# A minibinder against a DUF664 protein

The binder covers a mostly helical surface on a DUF664 domain-containing protein from Paenibacillaceae, where histidines and hydrophobic side chains lie beside loops rich in polar residues.

Target: MQTLKRMIEHQIWADQLLLAALRANGGKPADAVKLMRHLATAEQVWVTRLNGESSAHLQLWSDEADLNALEELLASNEASYRAYMDSLTEEKLDEMIAYANQSGTPFSTSVRDILSQVVLHGQYHRGQINRALKEAGGTPQALDYILYSRMQQA

Starting 71-residue minibinder: GLSAFDMMARLERVYQEKGEEEAKKLAKEYVEYIEENGLLDDDFIEFKQKAKQALESYDNGGPYDFEDIFQ

Co-folded model of the target and the binder:
Amino acid sequence: MQTLKRMIEHQIWADQLLLAALRANGGKPADAVKLMRHLATAEQVWVTRLNGESSAHLQLWSDEADLNALEELLASNEASYRAYMDSLTEEKLDEMIAYANQSGTPFSTSVRDILSQVVLHGQYHRGQINRALKEAGGTPQALDYILYSRMQQA
Amino acid sequence: GLSAFDMMARLERVYQEKGEEEAKKLAKEYVEYIEENGLLDDDFIEFKQKAKQALESYDNGGPYDFEDIFQ
């Protein structure tokens, strides 16, 4: 339980660092903003499913690069994940969540595996965003979990 | 030119508006375009691999749905 809570808090911290870096680079490159929007929408999809709601209306990919919309989505995700983690018990980690994809294909996935997916998927894309920032002359962010962990001990 | 992320956005729009069969056709066309033009950027390589895995796995009874391409 504790490790997953820390990984979700790392996600919130890392997302804010990257949002600030994208703003500092004037929202460029546009592809980095699109990747960040994809990452943020994937976070929304999974917490929507965790809450027993349909995610079928959400588009994971967009050709828009809107930093203000992205900031609003990330703030909403932060609130949703904190509320979910605050209510989470050890017994619920192995509970199966039923959801369907857009075509109606049913899936059943544990809370533990959904939370693992969202944090691992996020870190994968944060690497891509950092690379795009660096290539465009922006400042890549140090996002390793161990850095977050050390900062909590200070 | 059309980026790999623009391909993904257009593919998802076709999937939502016209369904899986039309999206599969477009995915195959994008893979062919990437290969024919030798697009070796990491984002195009990733698009191609995700598309091939989704198309191949679905056609052969593998563990992926076509929709998994959008992860």

Nothing here is measured: structures and binding effects alike are computed predictions. Each mutant is made from, and compared with, the parent sequence, meaning the best design so far.

## Mutant 1: Glu12Trp, Tyr15Thr, Phe70Ser

These swaps probably impair binding severely. In the parent, Glu12 on the binder's first helix hydrogen-bonds to the target's Leu60 and Trp61 backbone, Tyr15 meets target Gln102, and Phe70 rests against target Trp61. The mutant cannot be placed reliably, and no single swap can be blamed.

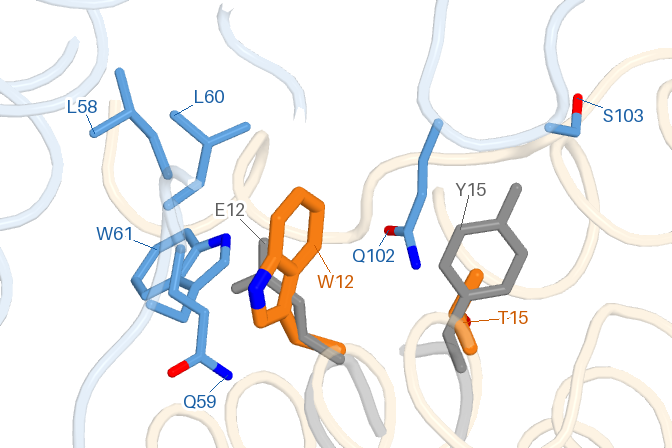
Glu12Trp and Tyr15Thr overlaid on the parent's pose near Leu60, Trp61 and Gln102, with old side chains gray, new ones orange and target residues blue. Only one of the repeated predictions is pictured each time, with dashes for its possible hydrogen bonds; the discussion ignores those that don't recur across predictions.

## Mutant 2: Asp42Phe, Asp59Glu, Gln71Trp

According to the prediction, this variant binds better than the parent. The binder's terminal Gln71 held target His38 and His121 through backbone hydrogen bonds. Tryptophan keeps those, adds one to His125, and settles against the target's Ala42, Trp46, Leu60 and His121. Binder position 42 gives up its salt bridge to target Arg131, while position 59 makes no lasting contact. Burial of the indole is the likeliest benefit, and all three swaps carry forward.

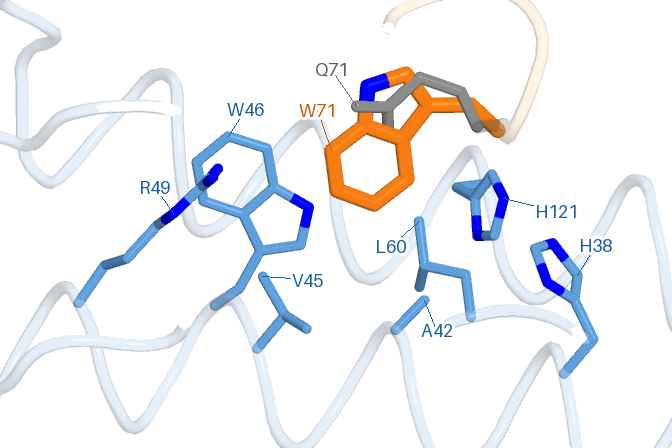
Gln71Trp among target His38, Ala42, Trp46, Leu60 and His121.

## Mutant 3: Asp6Tyr

Asp6Tyr makes predicted binding weaker. This first-helix residue trades a salt bridge with target Lys34 for contact with target Asp63, and binder Asp43 now approaches the similarly charged target Asp31. A bulky ring may suit this charged edge poorly.

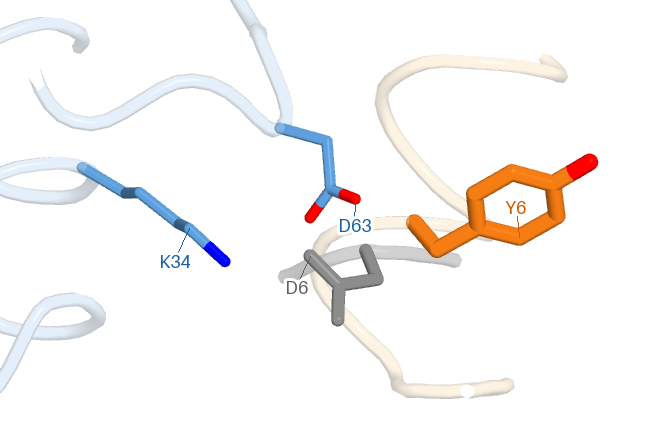
Asp6Tyr near target Lys34 and Asp63.

## Mutant 4: Phe5Lys, Ala9Ser, Glu67Asn

This combination is worth a look because it sharply impairs predicted binding. The binder's Lys5 keeps phenylalanine's neighbours, target Asp31, Leu35 and Trp61, but brings charge to a partly hydrophobic patch. Its Ser9 gains a hydrogen bond to target Asp63, while its shorter Asn67 loses hydrogen bonds to the backbone of target Gln102 and Ser103. The changes at 5 and 67 are both plausible causes.

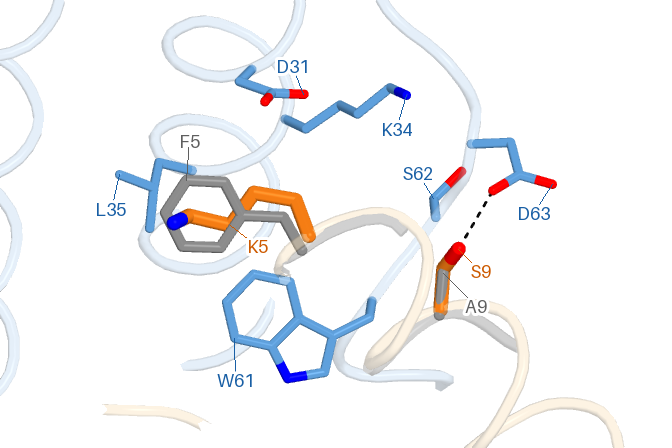
Phe5Lys and Ala9Ser beside target Leu35, Trp61 and Asp63.

## Mutant 5: Gln16Leu

Gln16Leu is probably a wash. Leucine still lies against target Gln59 and Gln102 but cannot hydrogen-bond to the latter, suggesting that this bond contributes little. The parent stays.

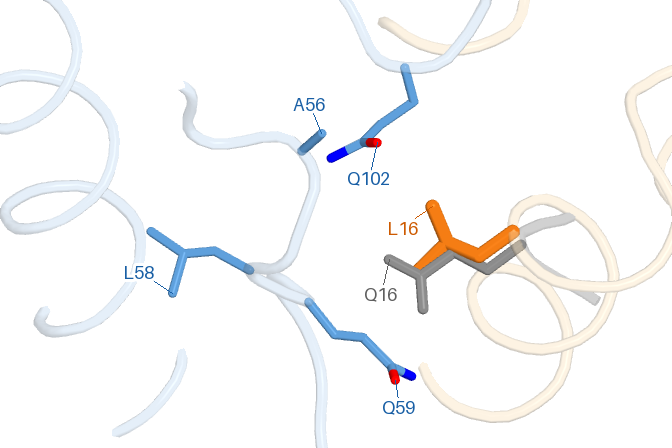
Gln16Leu beside target Gln59 and Gln102.

## Mutant 6: Trp71Leu

The Trp71Leu variant is predicted to bind far worse than the parent. Of the tryptophan's partners on the target, leucine retains only Leu60. The backbone bonds to the histidines disappear, as do binder Gln16's contacts. Leucine is hydrophobic, but apparently too small to span this pocket.

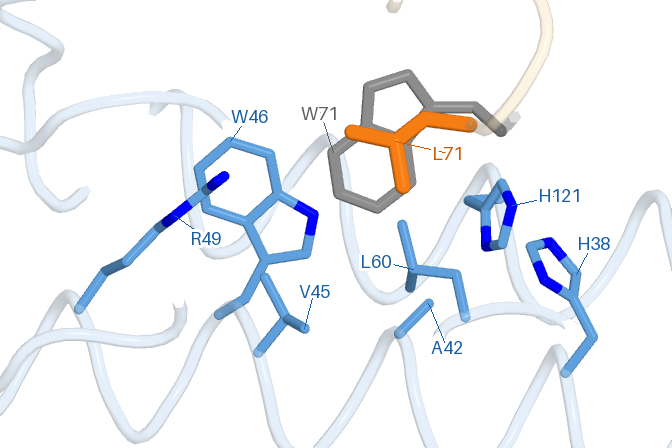
Trp71Leu among target Ala42, Trp46, Leu60 and His121.

## Mutant 7: Phe70Leu

Phe70Leu leaves modelled binding about the same. Leucine preserves both the packing and the backbone hydrogen bond with target Trp61, so an aromatic ring seems unnecessary here. The parent keeps Phe70.

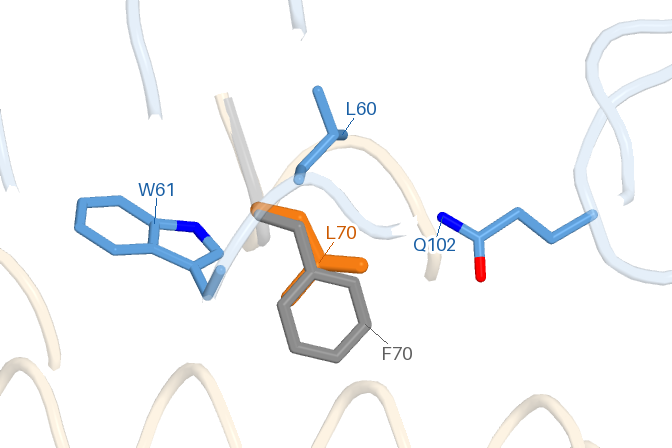
Phe70Leu next to target Leu60 and Trp61.

## Mutant 8: Met8Ile, Trp71Leu

This pair merits a look because it weakens predicted binding. Binder Ile8 touches target Trp61 as methionine did, but Leu71 only grazes the target histidines, and binder Phe70 loses its packing against Trp61. The missing indole probably accounts for the decline, though the contacts do not explain why it is milder than with Trp71Leu alone.

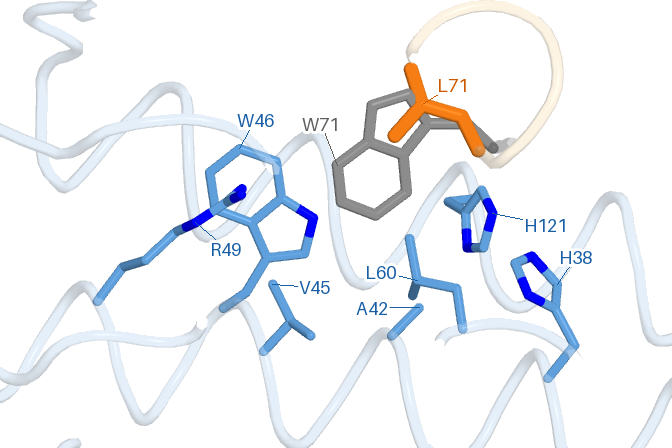
Trp71Leu near target His38, Trp46 and His121.

## Mutant 9: Tyr15Trp

Tyr15Trp is a probable improvement. On the binder's first helix, tyrosine met only target Gln102, whereas tryptophan extends across Asn101, Gln102 and Ser103. Binder Glu67 exchanges its Gln102 contacts for a salt bridge with target Arg49, and binder Trp71 loses its bond to target His38. The broader ring plausibly helps by covering more of this polar loop. Trp15 joins the parent.

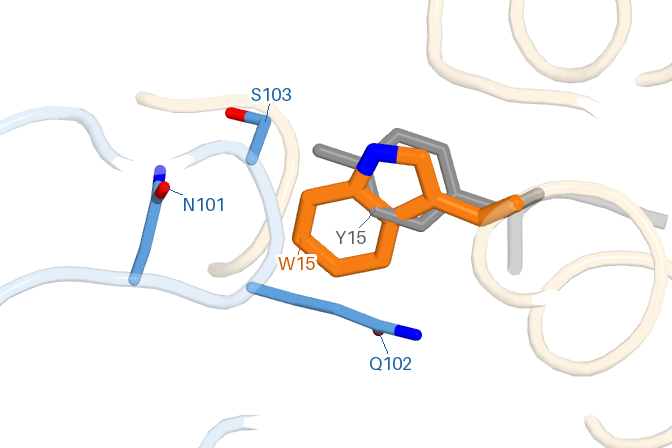
Tyr15Trp against target Asn101, Gln102 and Ser103.

## Mutant 10: Glu12Leu, Trp71Leu

The prediction has this variant binding far worse than the parent, with no dependable docked position. Leu12 cannot accept glutamate's hydrogen bonds from the target backbone, and Leu71 removes the indole from its pocket. Earlier Trp71Leu mutants still docked, which suggests that losing Glu12 adds damage.

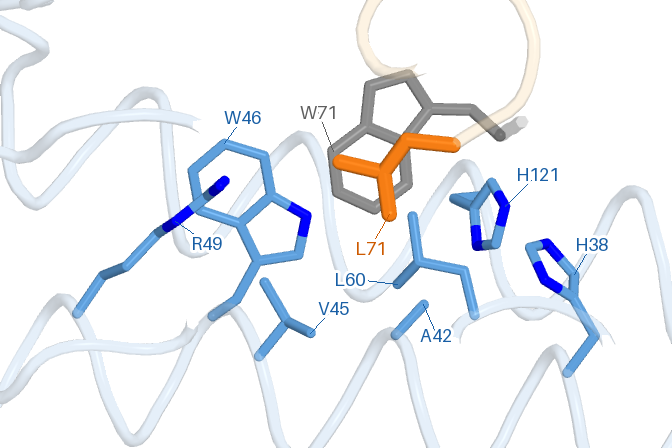
Trp71Leu with target Ala42, Trp46 and Leu60.

## Mutant 11: Asp6Gln, Ile45Gln, Gln53Val

These swaps make expected binding much weaker, and no convincing complex emerges. Gln6 lacks the charge that paired with target Lys34. The binder's Ile45 and Gln53, on its third helix, had no persistent target partners, so changing them might instead disturb its fold. The contacts cannot settle the cause.

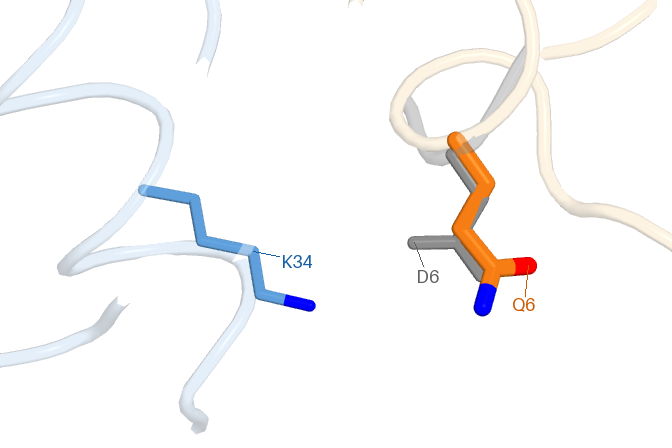
Asp6Gln overlaid on the parent's pose near target Lys34.

## Mutant 12: Asp65Glu

Asp65Glu deserves a look because it impairs modelled binding. Aspartate in this binder loop hydrogen-bonds to target Asn101 and lies against target Phe107; glutamate merely brushes them. Binder Glu67 picks up bonds to target Asn101 and Gln102 without making up the loss. With charge unchanged, the extra methylene probably spoils the geometry.

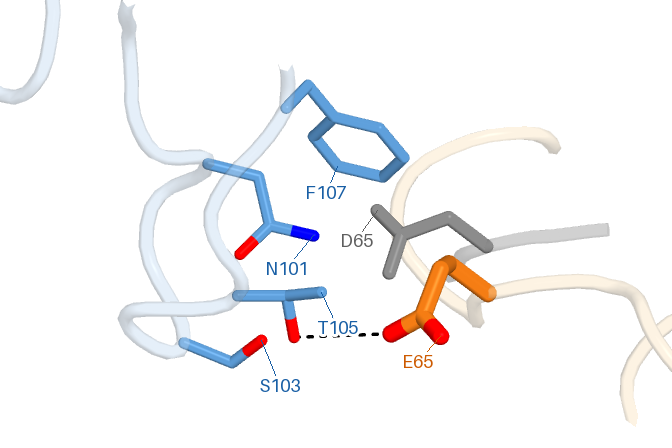
Asp65Glu near target Asn101, Thr105 and Phe107.

## Mutant 13: Glu12Ile, Asp65Trp

Together these swaps bring a probable large impairment, leaving the binder's placement uncertain. Both replace carboxylates with hydrophobic groups, forfeiting Glu12's bonds to the target's Leu60 and Trp61 backbone and Asp65's bond to target Asn101. Either loss could contribute.

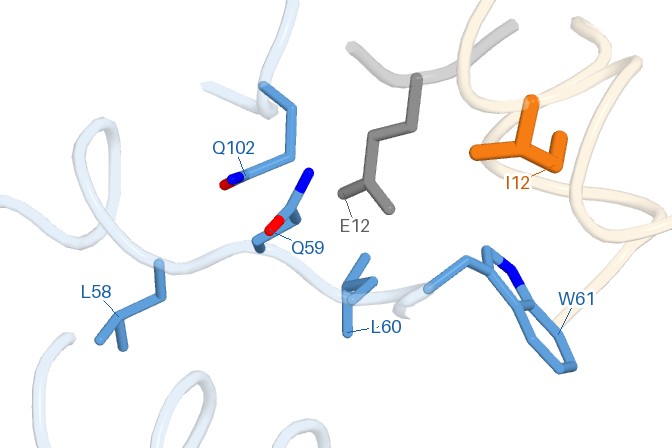
Glu12Ile beside target Gln59, Leu60 and Trp61.

## Mutant 14: Lys24Arg, Asp43Ile

By the prediction, this variant binds better than the parent. On the binder's third helix, Asp43 hardly reached target Gln128, while isoleucine nestles against target Leu35. Position 24 remains without a regular partner. Binder Phe42 gains contact with target Gln128, and binder Asp6 loses its Lys34 salt bridge and sits near the target's acidic Asp63. The new hydrophobic contact is the likelier source of the gain, and both swaps are kept.

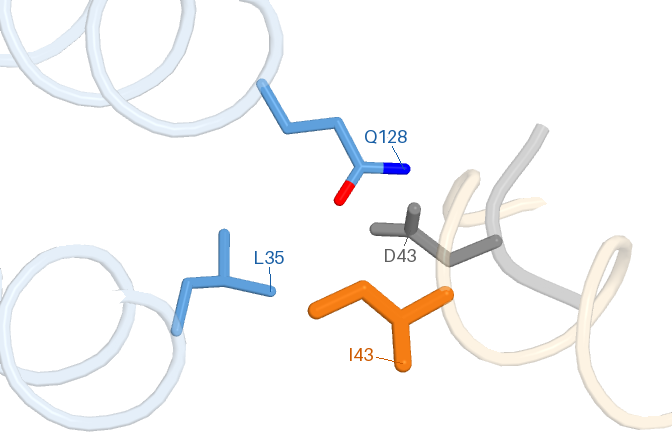
Asp43Ile near target Leu35 and Gln128.

## Mutant 15: Ala9Ser, Trp71Leu

This pair makes predicted binding far weaker. Binder Ser9 gains a backbone hydrogen bond to target Gln59, while binder Trp15 loses its bond to target Ser103. Leu71's backbone bonds to target His38, His121 and His125, yet its side chain misses Ala42 and Trp46. Those backbone bonds apparently cannot replace a filled pocket.

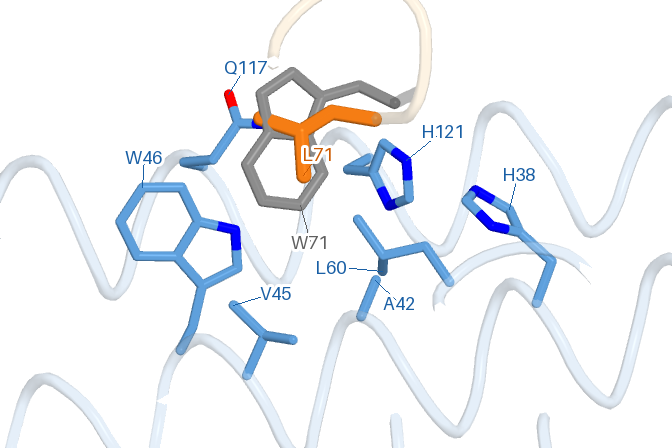
Trp71Leu among target His38, Ala42, Trp46 and Leu60.

## Mutant 16: Leu2Met, Asp6Gln

This pair is worth a look because it improves predicted binding. The parent's Asp6 now faces target Asp63, acid against acid, and glutamine replaces that pairing with a hydrogen bond. Binder position 2 has no stable contact before or after. Relief of repulsion is the probable explanation, although Gln6 is never tested alone. Both swaps are retained.

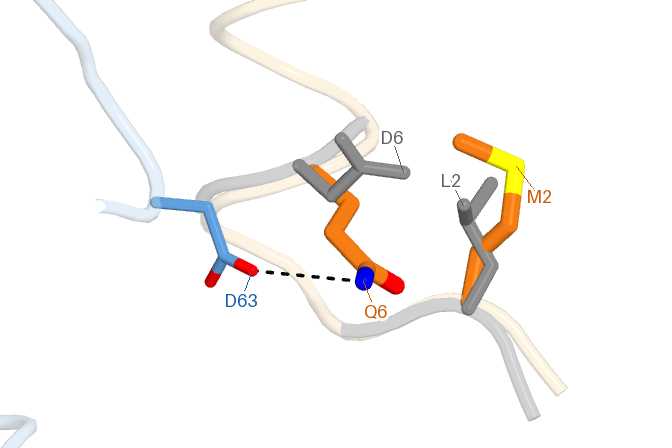
Asp6Gln and Leu2Met, shown with target Asp63.

## The resulting design

Mutant 16 is the best overall, with a confidently modelled interface and far better predicted binding than the start. It carries Leu2Met, Asp6Gln, Tyr15Trp, Lys24Arg, Asp42Phe, Asp43Ile, Asp59Glu and Gln71Trp.

Final sequence: GMSAFQMMARLERVWQEKGEEEARKLAKEYVEYIEENGLLDFIFIEFKQKAKQALESYENGGPYDFEDIFW

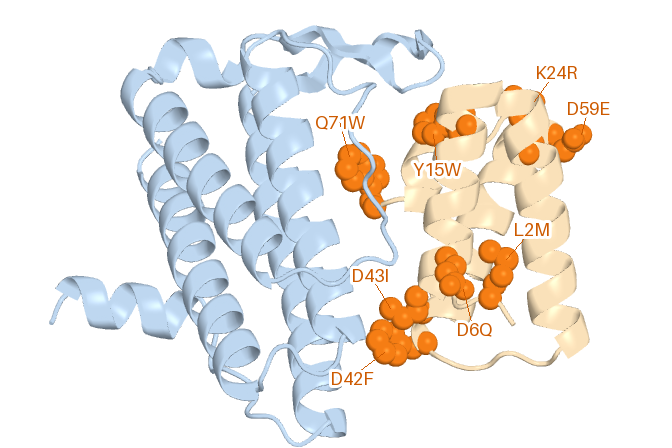
The final complex, with the target pale blue, the binder pale orange and side chains changed from the start as orange spheres.

## What this target wants

The predictions favor tryptophan at binder position 71, filling the target's Ala42, Trp46 and Leu60 pocket, and at 15, covering target Asn101 to Ser103. They favor short Asp65 beside target Asn101, and Glu12 against the target's Leu60 and Trp61 backbone, although Glu12 is only ever changed alongside other residues.

Also from combined swaps, the predictions lean toward hydrophobic binder residues at 5 and 43 near target Leu35, and a neutral amide at 6 facing target Asp63. Leucine is tolerated at binder positions 16 and 70. They argue against leucine at 71, tyrosine at 6, lengthening Asp65, and giving up Glu12's hydrogen bonds for hydrophobic bulk.